Design review of a nanobody against an HNH endonuclease

The surface that the nanobody covered on this HNH endonuclease was made up of a strand and loop near the N-terminus, neighbouring strands bearing valines and a lysine, and a short helix running out into a proline-rich loop. Much of it was nonpolar side chain and loop backbone.

Target sequence: MSWLPLSGADGFFISDQGKFKSPTGRILSEFTINGSTRAVKVRKKTVQVHLAVLTTFVGPRPPGGVPWWSNGDPTDNRLVNLKWHVPNSDEAEVLVRVNRCRNGHVYSRENTKHWGTGHRICLDCEKGHPPVTQLPEVL

Starting nanobody (VHH, 116 residues): QLQLVESGGGLVQAGGSMRLSCAASGSISNYNIGWHRQAPGKQRELVAAIGYRGTTYDDSVKGRFTISRDNTKNTVYLQMNSLKVEDTAVYYCARASIFNGGYEYWGQGTQVTVSS

Co-folded model of the target and the binder:
């Protein structure tokens, strides 16, 4: 397990296994947002694990790049499973709709039910519609 | 609060070279810093970025532009060679945020004008 200073958060560290260490050496607890995105709290703000692994161990997001999980599992944020992917023109047309649930359905106004603060429910998933392959939105 | 200040822009002939500087008011060694540009009527776009590890470039500038940093001066540079008229834009530097996936602490920018 290899540790580096967490890019963008002085005093914190991140491992190539997607684990976070505080300035005091405590391992941060992970939680899930948006159905499948793994996150931690760093100084009271949410940090997405895959983005932190990529920006620290690989480097800056390339123009037009999105995170890519080699085995297709967005909860597996080990460095060996992550890369920056730059979509070709056909892929880019699909990814323009960057607002998708864990099963790839678009969070359109018609397909979204809001639950509490910041939580969204995909109606296609509730209806049992089949998954659609997608990459998560990267801002 | 961190401040980033761009400098080094101006008028240059096509085929020429120019170096932009992004001076930071504090340490940037543990951060990803990006140069962006915005041409008239277009959206601001990432041109190049440099992090703790690695660099990245937009395809339109690969082989012509080089991003680098001097952490002792808290400064990031963009060396622009073989300039084209289509490189004409206001160039901005900014720091990547791990909290929202975007860039922050934008300055006023520096104008680069490439004449044919």
């Amino acid at each position: 397990m290899s540790w580096l200073p967490l890019s963008g958060a002085d005093g914190f560290f991140i491992s190539d296994q997607g684990k976070f260490k505080s300035p005091t050496g405590r391992i941060l607890s992970e939680f899930t947002i948006n159905g499948s995105t793994r996150a931690v709290k760093v100084r009271k703000k949410t940090v997405q694990v895959h983005l932190a692994v990529l920006t620290t161990f690989v480097g800056p997001r390339p123009p037009g790049g999105v995170p890519w999980w080699s085995n297709g599992d967005p909860t597996d944020n080990r460095l060996v499973n992550l890369k920056w992917h730059v979509p070709n023109s056909d892929e880019a047309e699909v990814l323009v709709r960057v607002n998708r649930c864990r099963n790839g359905h678009v969070y359109s106004r018609e397909n979204t039910k809001h639950w509490g603060t910041g939580h969204r429910i995909c109606l296609d998933c509730e209806k049992g519609h089949p998954p659609v392959t997608q990459l998560p939105e990267v801002l | 609060q961190l401040q980033l200040v761009e400098s080094g822009g101006g008028l240059v002939q096509a085929g020429g070279s120019m170096r932009l500087s992004c001076a930071a008011s504090g340490s940037i060694s543990n951060y990803n810093i990006g140069w962006h540009r915005q041409a008239p009527g277009k959206q601001r776009e990432l041109v190049a970025a440099i992090g703790y590890r690695g660099t990245t470039y937009d395809d339109s500038v690969k082989g012509r532009f080089t991003i680098s940093r001097d952490n002792t001066k808290n400064t990031v540079y963009l060396q622009m060679n073989s300039l084209k008229v289509e490189d004409t834009a206001v160039y901005y530097c900014a720091r990547a945020s791990i909290f929202n996936g975007g860039y922050e602490y934008w300055g006023q920018g520096t104008q680069v004008t490439v004449s044919s």

All structures and outcomes were computed rather than measured, so each gain or loss in binding expressed how a predictive model rated that mutant's interface. Residues were numbered sequentially along each chain, not by an antibody scheme. Each mutant carried one substitution and was compared with the parent sequence, meaning the best design up to that point.

A49K, in the binder's CDR2, gave a large predicted loss. The alanine had rested against target P60, and with lysine in its place the complex could no longer be modelled with confidence. A methyl group can sit close against a proline ring, whereas lysine needs room for its long chain and water or a partner for its charge. Crowding was therefore a plausible cause, and the parent sequence kept A49.

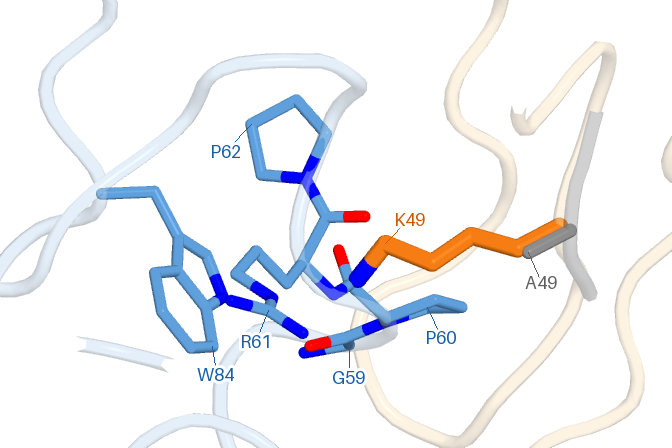
Binder substitution A49K superimposed on the parent pose near target G59, P60, R61, P62 and W84, with the old side chain in gray, the new one in orange and target residues in blue. These views use one predicted model apiece and draw its polar contacts as dashes; only those that persist from model to model count as bonds in the text.

N32Y, in CDR1, led to a predicted loss. The asparagine had also lain against target P60. Tyrosine kept that contact, extended it to target V58 and G59, and formed a hydrogen bond to the V58 backbone. These additions did not explain the loss, although fitting a large ring here may have carried a cost of its own. The substitution was dropped.

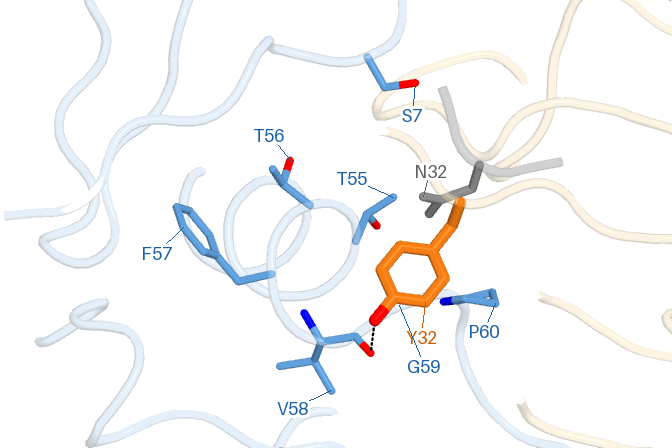
N32Y on the binder, beside target S7 and the stretch from T55 to P60.

In CDR3, I98W produced a predicted loss. The isoleucine had bridged target L6 and G8 in the N-terminal loop and V47 on a strand. Tryptophan held on to G8 and V47 but left L6 and reached target V42 and K45, both already used by binder F99. The nanobody moved, and F99 lost its contact with V47. The bulky indole seemed to compete with its neighbour for the same surface, and I98 was retained.

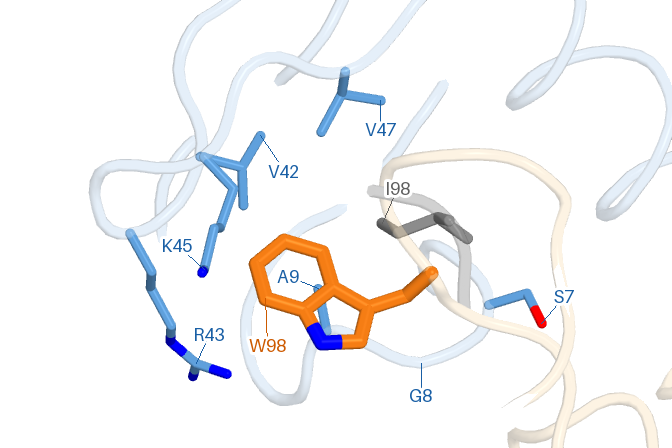
Binder I98W with target S7, G8, A9, V42, K45 and V47.

The CDR2 mutant G51M showed a predicted loss. Glycine had only grazed target P60, while methionine lay against target G59 with the binder in an altered position. Having no side chain may have been what let this part of CDR2 approach the target loop closely. The parent sequence stayed as it was.

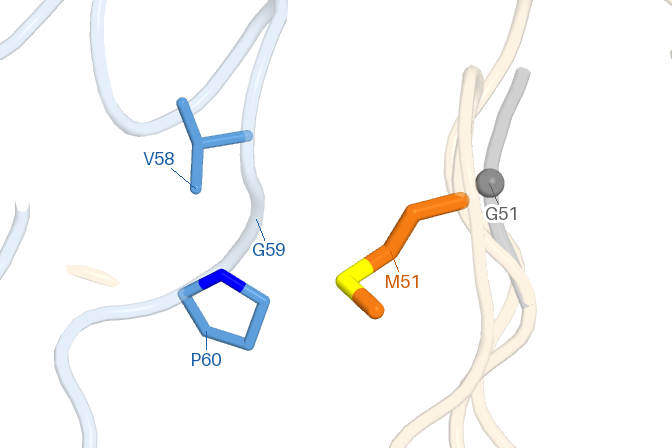
Binder G51M near target V58, G59 and P60, with the parent superimposed on the mutant's pose.

T56G, further along CDR2, brought a large predicted loss. The threonine had sat against target P60 and P62, and the mutant had no reliable placement on the target. Glycine removed the side chain that met those proline rings and would also be expected to loosen the backbone. Either effect could have mattered, and threonine was kept.

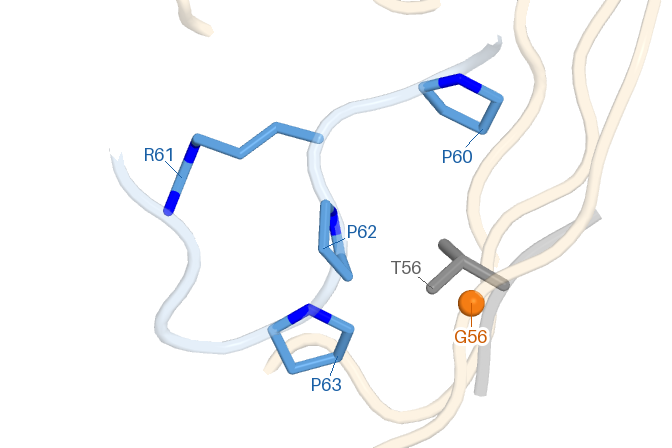
Binder T56G alongside target P60, R61, P62 and P63.

G51E put an acidic side chain into CDR2 and resulted in a predicted loss. Glutamate made fuller contact with target P60 than glycine had, but the binder shifted and its A49 came away from that proline. New contacts appeared from binder A96 to target P60 and from binder I98 to target S7, along with a hydrogen bond between the binder's N100 backbone and target R61. Since both a nonpolar and a charged replacement had displaced the binder, size looked a likelier problem than charge. G51 remained.

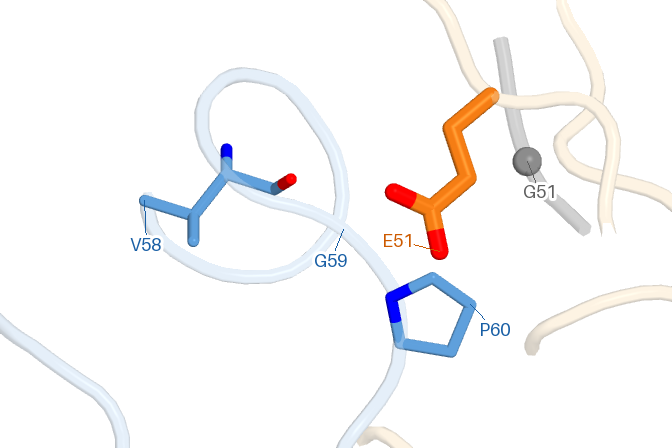
The G51E site of the binder, with target V58, G59 and P60.

With I98Y in CDR3, the outcome was a large predicted loss. Isoleucine's contacts with target L6, G8 and V47 gave way to a complex too uncertain to interpret. A flat ring ending in a hydroxyl presumably fitted poorly where a compact, branched hydrocarbon had been, and the mutant was set aside.

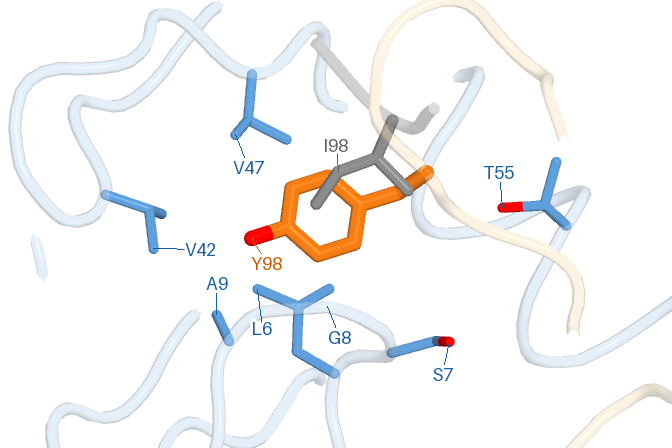
Binder I98Y among target L6, S7, G8, A9, V42, V47 and T55.

N30D, in CDR1, caused a large predicted loss. The asparagine side chain had hydrogen-bonded to the backbone of target L6, while its own backbone bonded to target S7 and to the backbone of G8. No dependable binding geometry emerged for the mutant. Aspartate has nearly the same shape, but it is charged and lacks the amide's hydrogen-bond donor, so it may have faced a backbone carbonyl that it could not satisfy. The nearby target D10 might also have repelled it. The parent sequence kept N30.

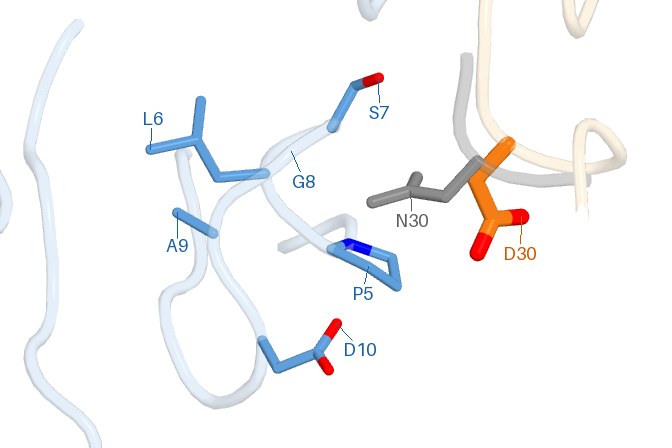
Binder N30D next to the target segment from P5 to D10.

The CDR3 substitution I98F came out as a large predicted loss. Where isoleucine had met target L6, G8 and V47, phenylalanine left the nanobody without a trustworthy position. This ring has no hydroxyl, so polarity alone was unlikely to account for the tyrosine result. All three aromatic replacements had lost ground, which pointed to bulk or shape, and isoleucine stayed.

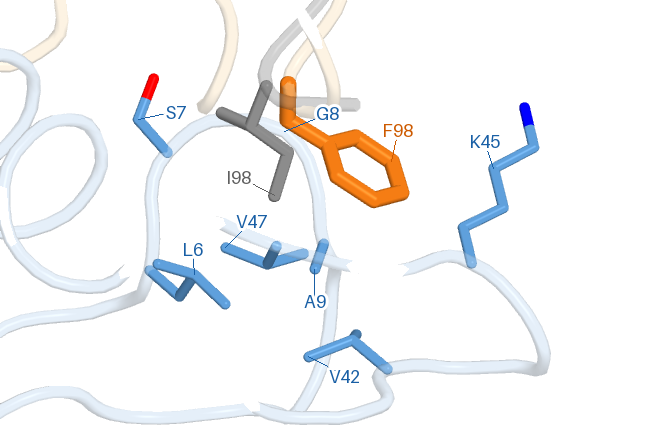
Binder I98F with target L6 to A9, V42, K45 and V47.

N32D, in CDR1, registered a predicted loss. Aspartate touched target P60 as asparagine had, but the binder settled differently, adding contacts from its N30, Y52 and R53 to target S7, P5 and T56 respectively. The extra contacts offered no explanation. With side-chain size almost unchanged, the cost may have come from placing a charge against an uncharged patch or from losing a hydrogen-bond donor. It was not carried forward.

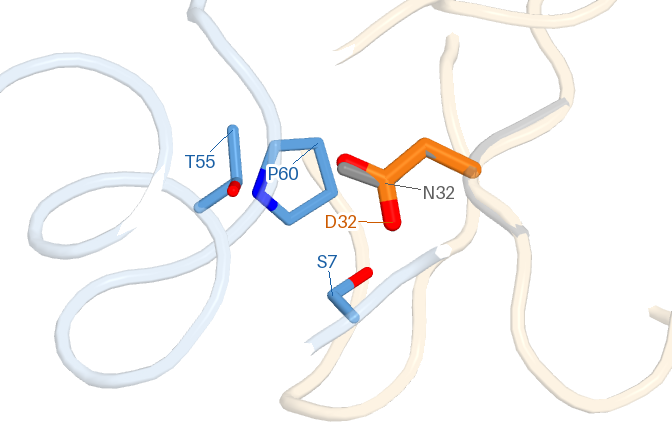
Binder N32D near target S7, T55 and P60, with the parent overlaid on the mutant's pose.

Y52I, in CDR2, gave a predicted gain. Tyrosine had leaned on target L4, whereas isoleucine met target S7 in the adjoining loop. The shorter, branched side chain may have fitted more easily beside the segment held by CDR1, though the exchange of contacts did not settle the reason. Y52I became part of the parent sequence.

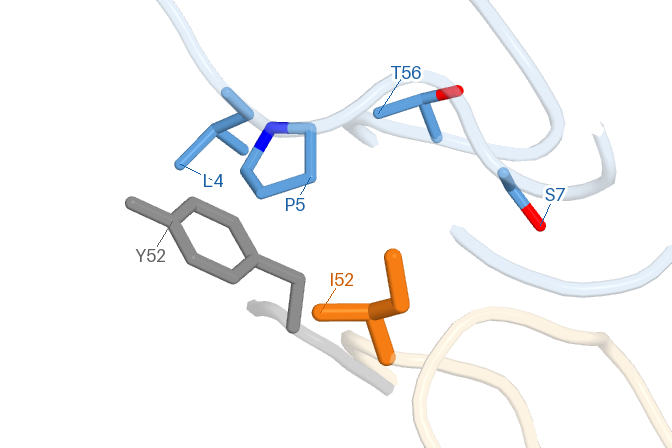
Binder Y52I with target L4, P5, S7 and T56.

In CDR3, G101D yielded a predicted gain. Glycine had made only glancing contact with target R61, and aspartate formed a salt bridge with it. That pairing was the likely source of the improvement: the carboxylate had a positively charged partner within reach, on the same loop whose prolines CDR2 already covered. The parent sequence now carried both Y52I and G101D.

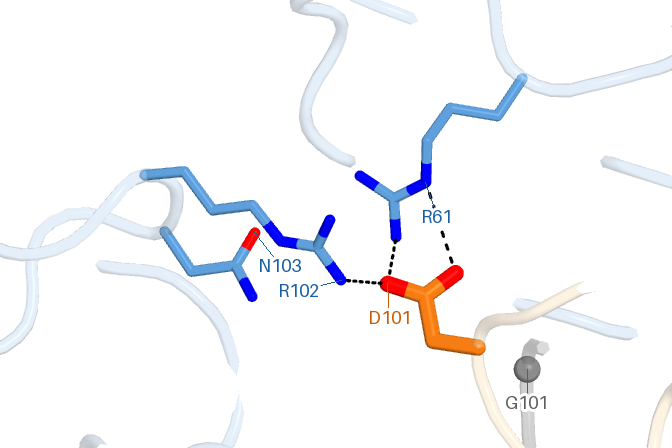
Binder G101D with target R61, R102 and N103.

The CDR1 mutant N32L showed a large predicted loss. In the updated parent, N32 hydrogen-bonded to target S7 and the backbone of T55 as well as touching P60. Leucine lay against target G59 and P60, but its side chain could make neither bond. The binder moved, its N30 lost the backbone hydrogen bonds to target S7 and G8, and its Y31 left G8. N30 instead touched target L4, and Y31 met P5 and S7. The amide at position 32 thus appeared to help keep CDR1 aligned with the target loop, a reading consistent with the tyrosine and aspartate results. N32 was retained.

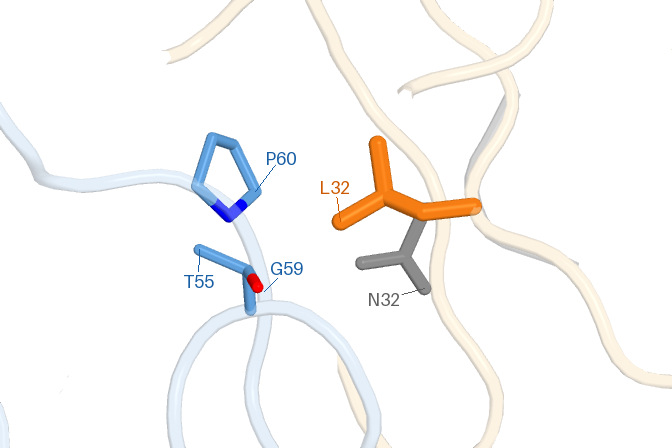
Binder N32L near target T55, G59 and P60, with the parent superimposed on the mutant's pose.

F99E, in CDR3, led to a predicted loss. Phenylalanine had spread across target V42, K45 and V47. Glutamate kept only K45 of these, without forming a salt bridge, and made a hydrogen bond through its backbone to target Q48. Elsewhere, binder D58 reached target P63 and binder Y31 lost touch with target D10. Uncovering the valines probably outweighed whatever the nearby lysine offered an acid, and F99 stayed in the parent sequence.

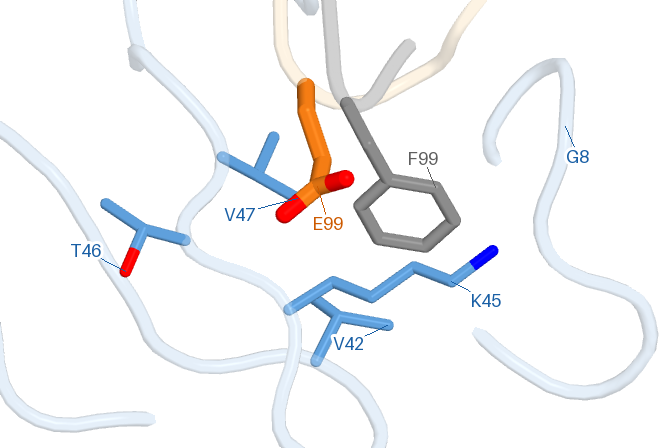
Binder F99E beside target G8, V42, K45, T46 and V47.

A96Y, near the start of CDR3, produced a predicted gain. Alanine had made no consistent contact with the target, while tyrosine reached T55 on the target helix. In exchange, binder N32 lost its hydrogen bond to the T55 backbone, and binder I98 lost contact with target G8. The ring seemed to fill unused space well enough to offset both, which also suggested that the value of N32 did not rest on that bond alone. A96Y was carried forward.

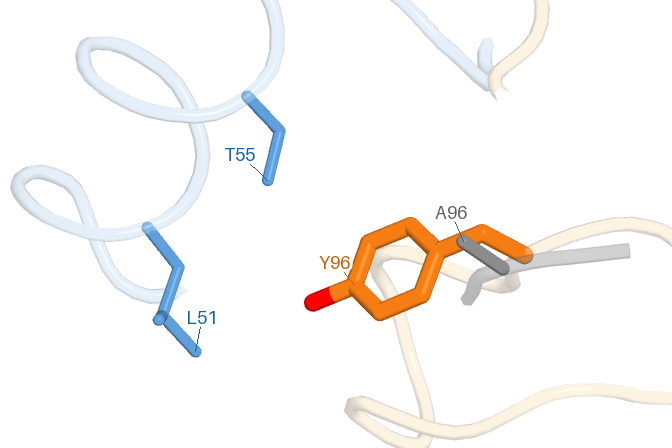
Binder A96Y with target L51 and T55.

The best design overall combined Y52I, A96Y and G101D. It showed a large predicted gain over the starting nanobody, and its interface was modelled with confidence.

Final nanobody: QLQLVESGGGLVQAGGSMRLSCAASGSISNYNIGWHRQAPGKQRELVAAIGIRGTTYDDSVKGRFTISRDNTKNTVYLQMNSLKVEDTAVYYCARYSIFNDGYEYWGQGTQVTVSS

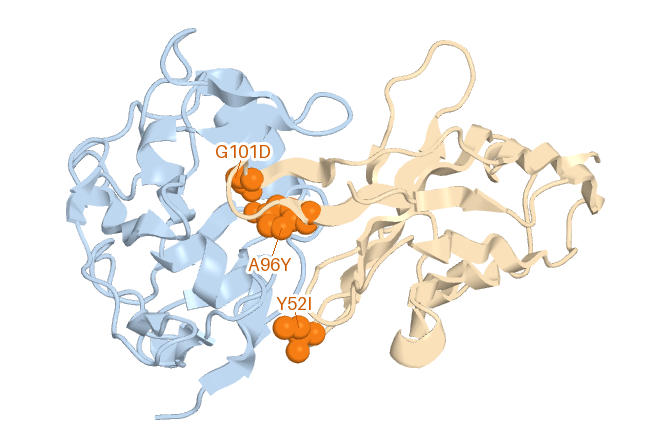
The whole final complex, with the target in pale blue, the binder in pale orange and the side chains of Y52I, A96Y and G101D as orange spheres.

Taken together, the predictions favored a binder that met the target's N-terminal loop with hydrogen bonds and its valines and prolines with closely fitted side chains. In the final complex, the backbone of binder N30 bonded to target S7 and G8, binder Y31 bonded to target D10, and the branched I52 lay against target P5 and S7. On the strands, the preferred binder pair was an aliphatic I98 on target V47 and an aromatic F99 across V42, K45 and V47. Target P60 was covered by the binder's modestly sized N32, A49 and T56, with glycine preferred at nearby position 51. CDR3 had room for an aromatic at 96 against target T55, and for an acid at 101 that paired with target R61 and touched L51. Binder L46 on target P63 and binder R53 on target L4 and F57 also belonged to the interface, though, like Y31, they were never varied.

The predictions disfavored aromatic rings at binder position 98, long side chains at 49 and 51, glycine at 56 and an acid at 99. They also preferred the neutral amides at 30 and 32 to every replacement tried. Extra contacts were a poor guide when they came with a displaced binder, and the favored substitutions were those that adjusted or added a contact while leaving the nanobody where it sat.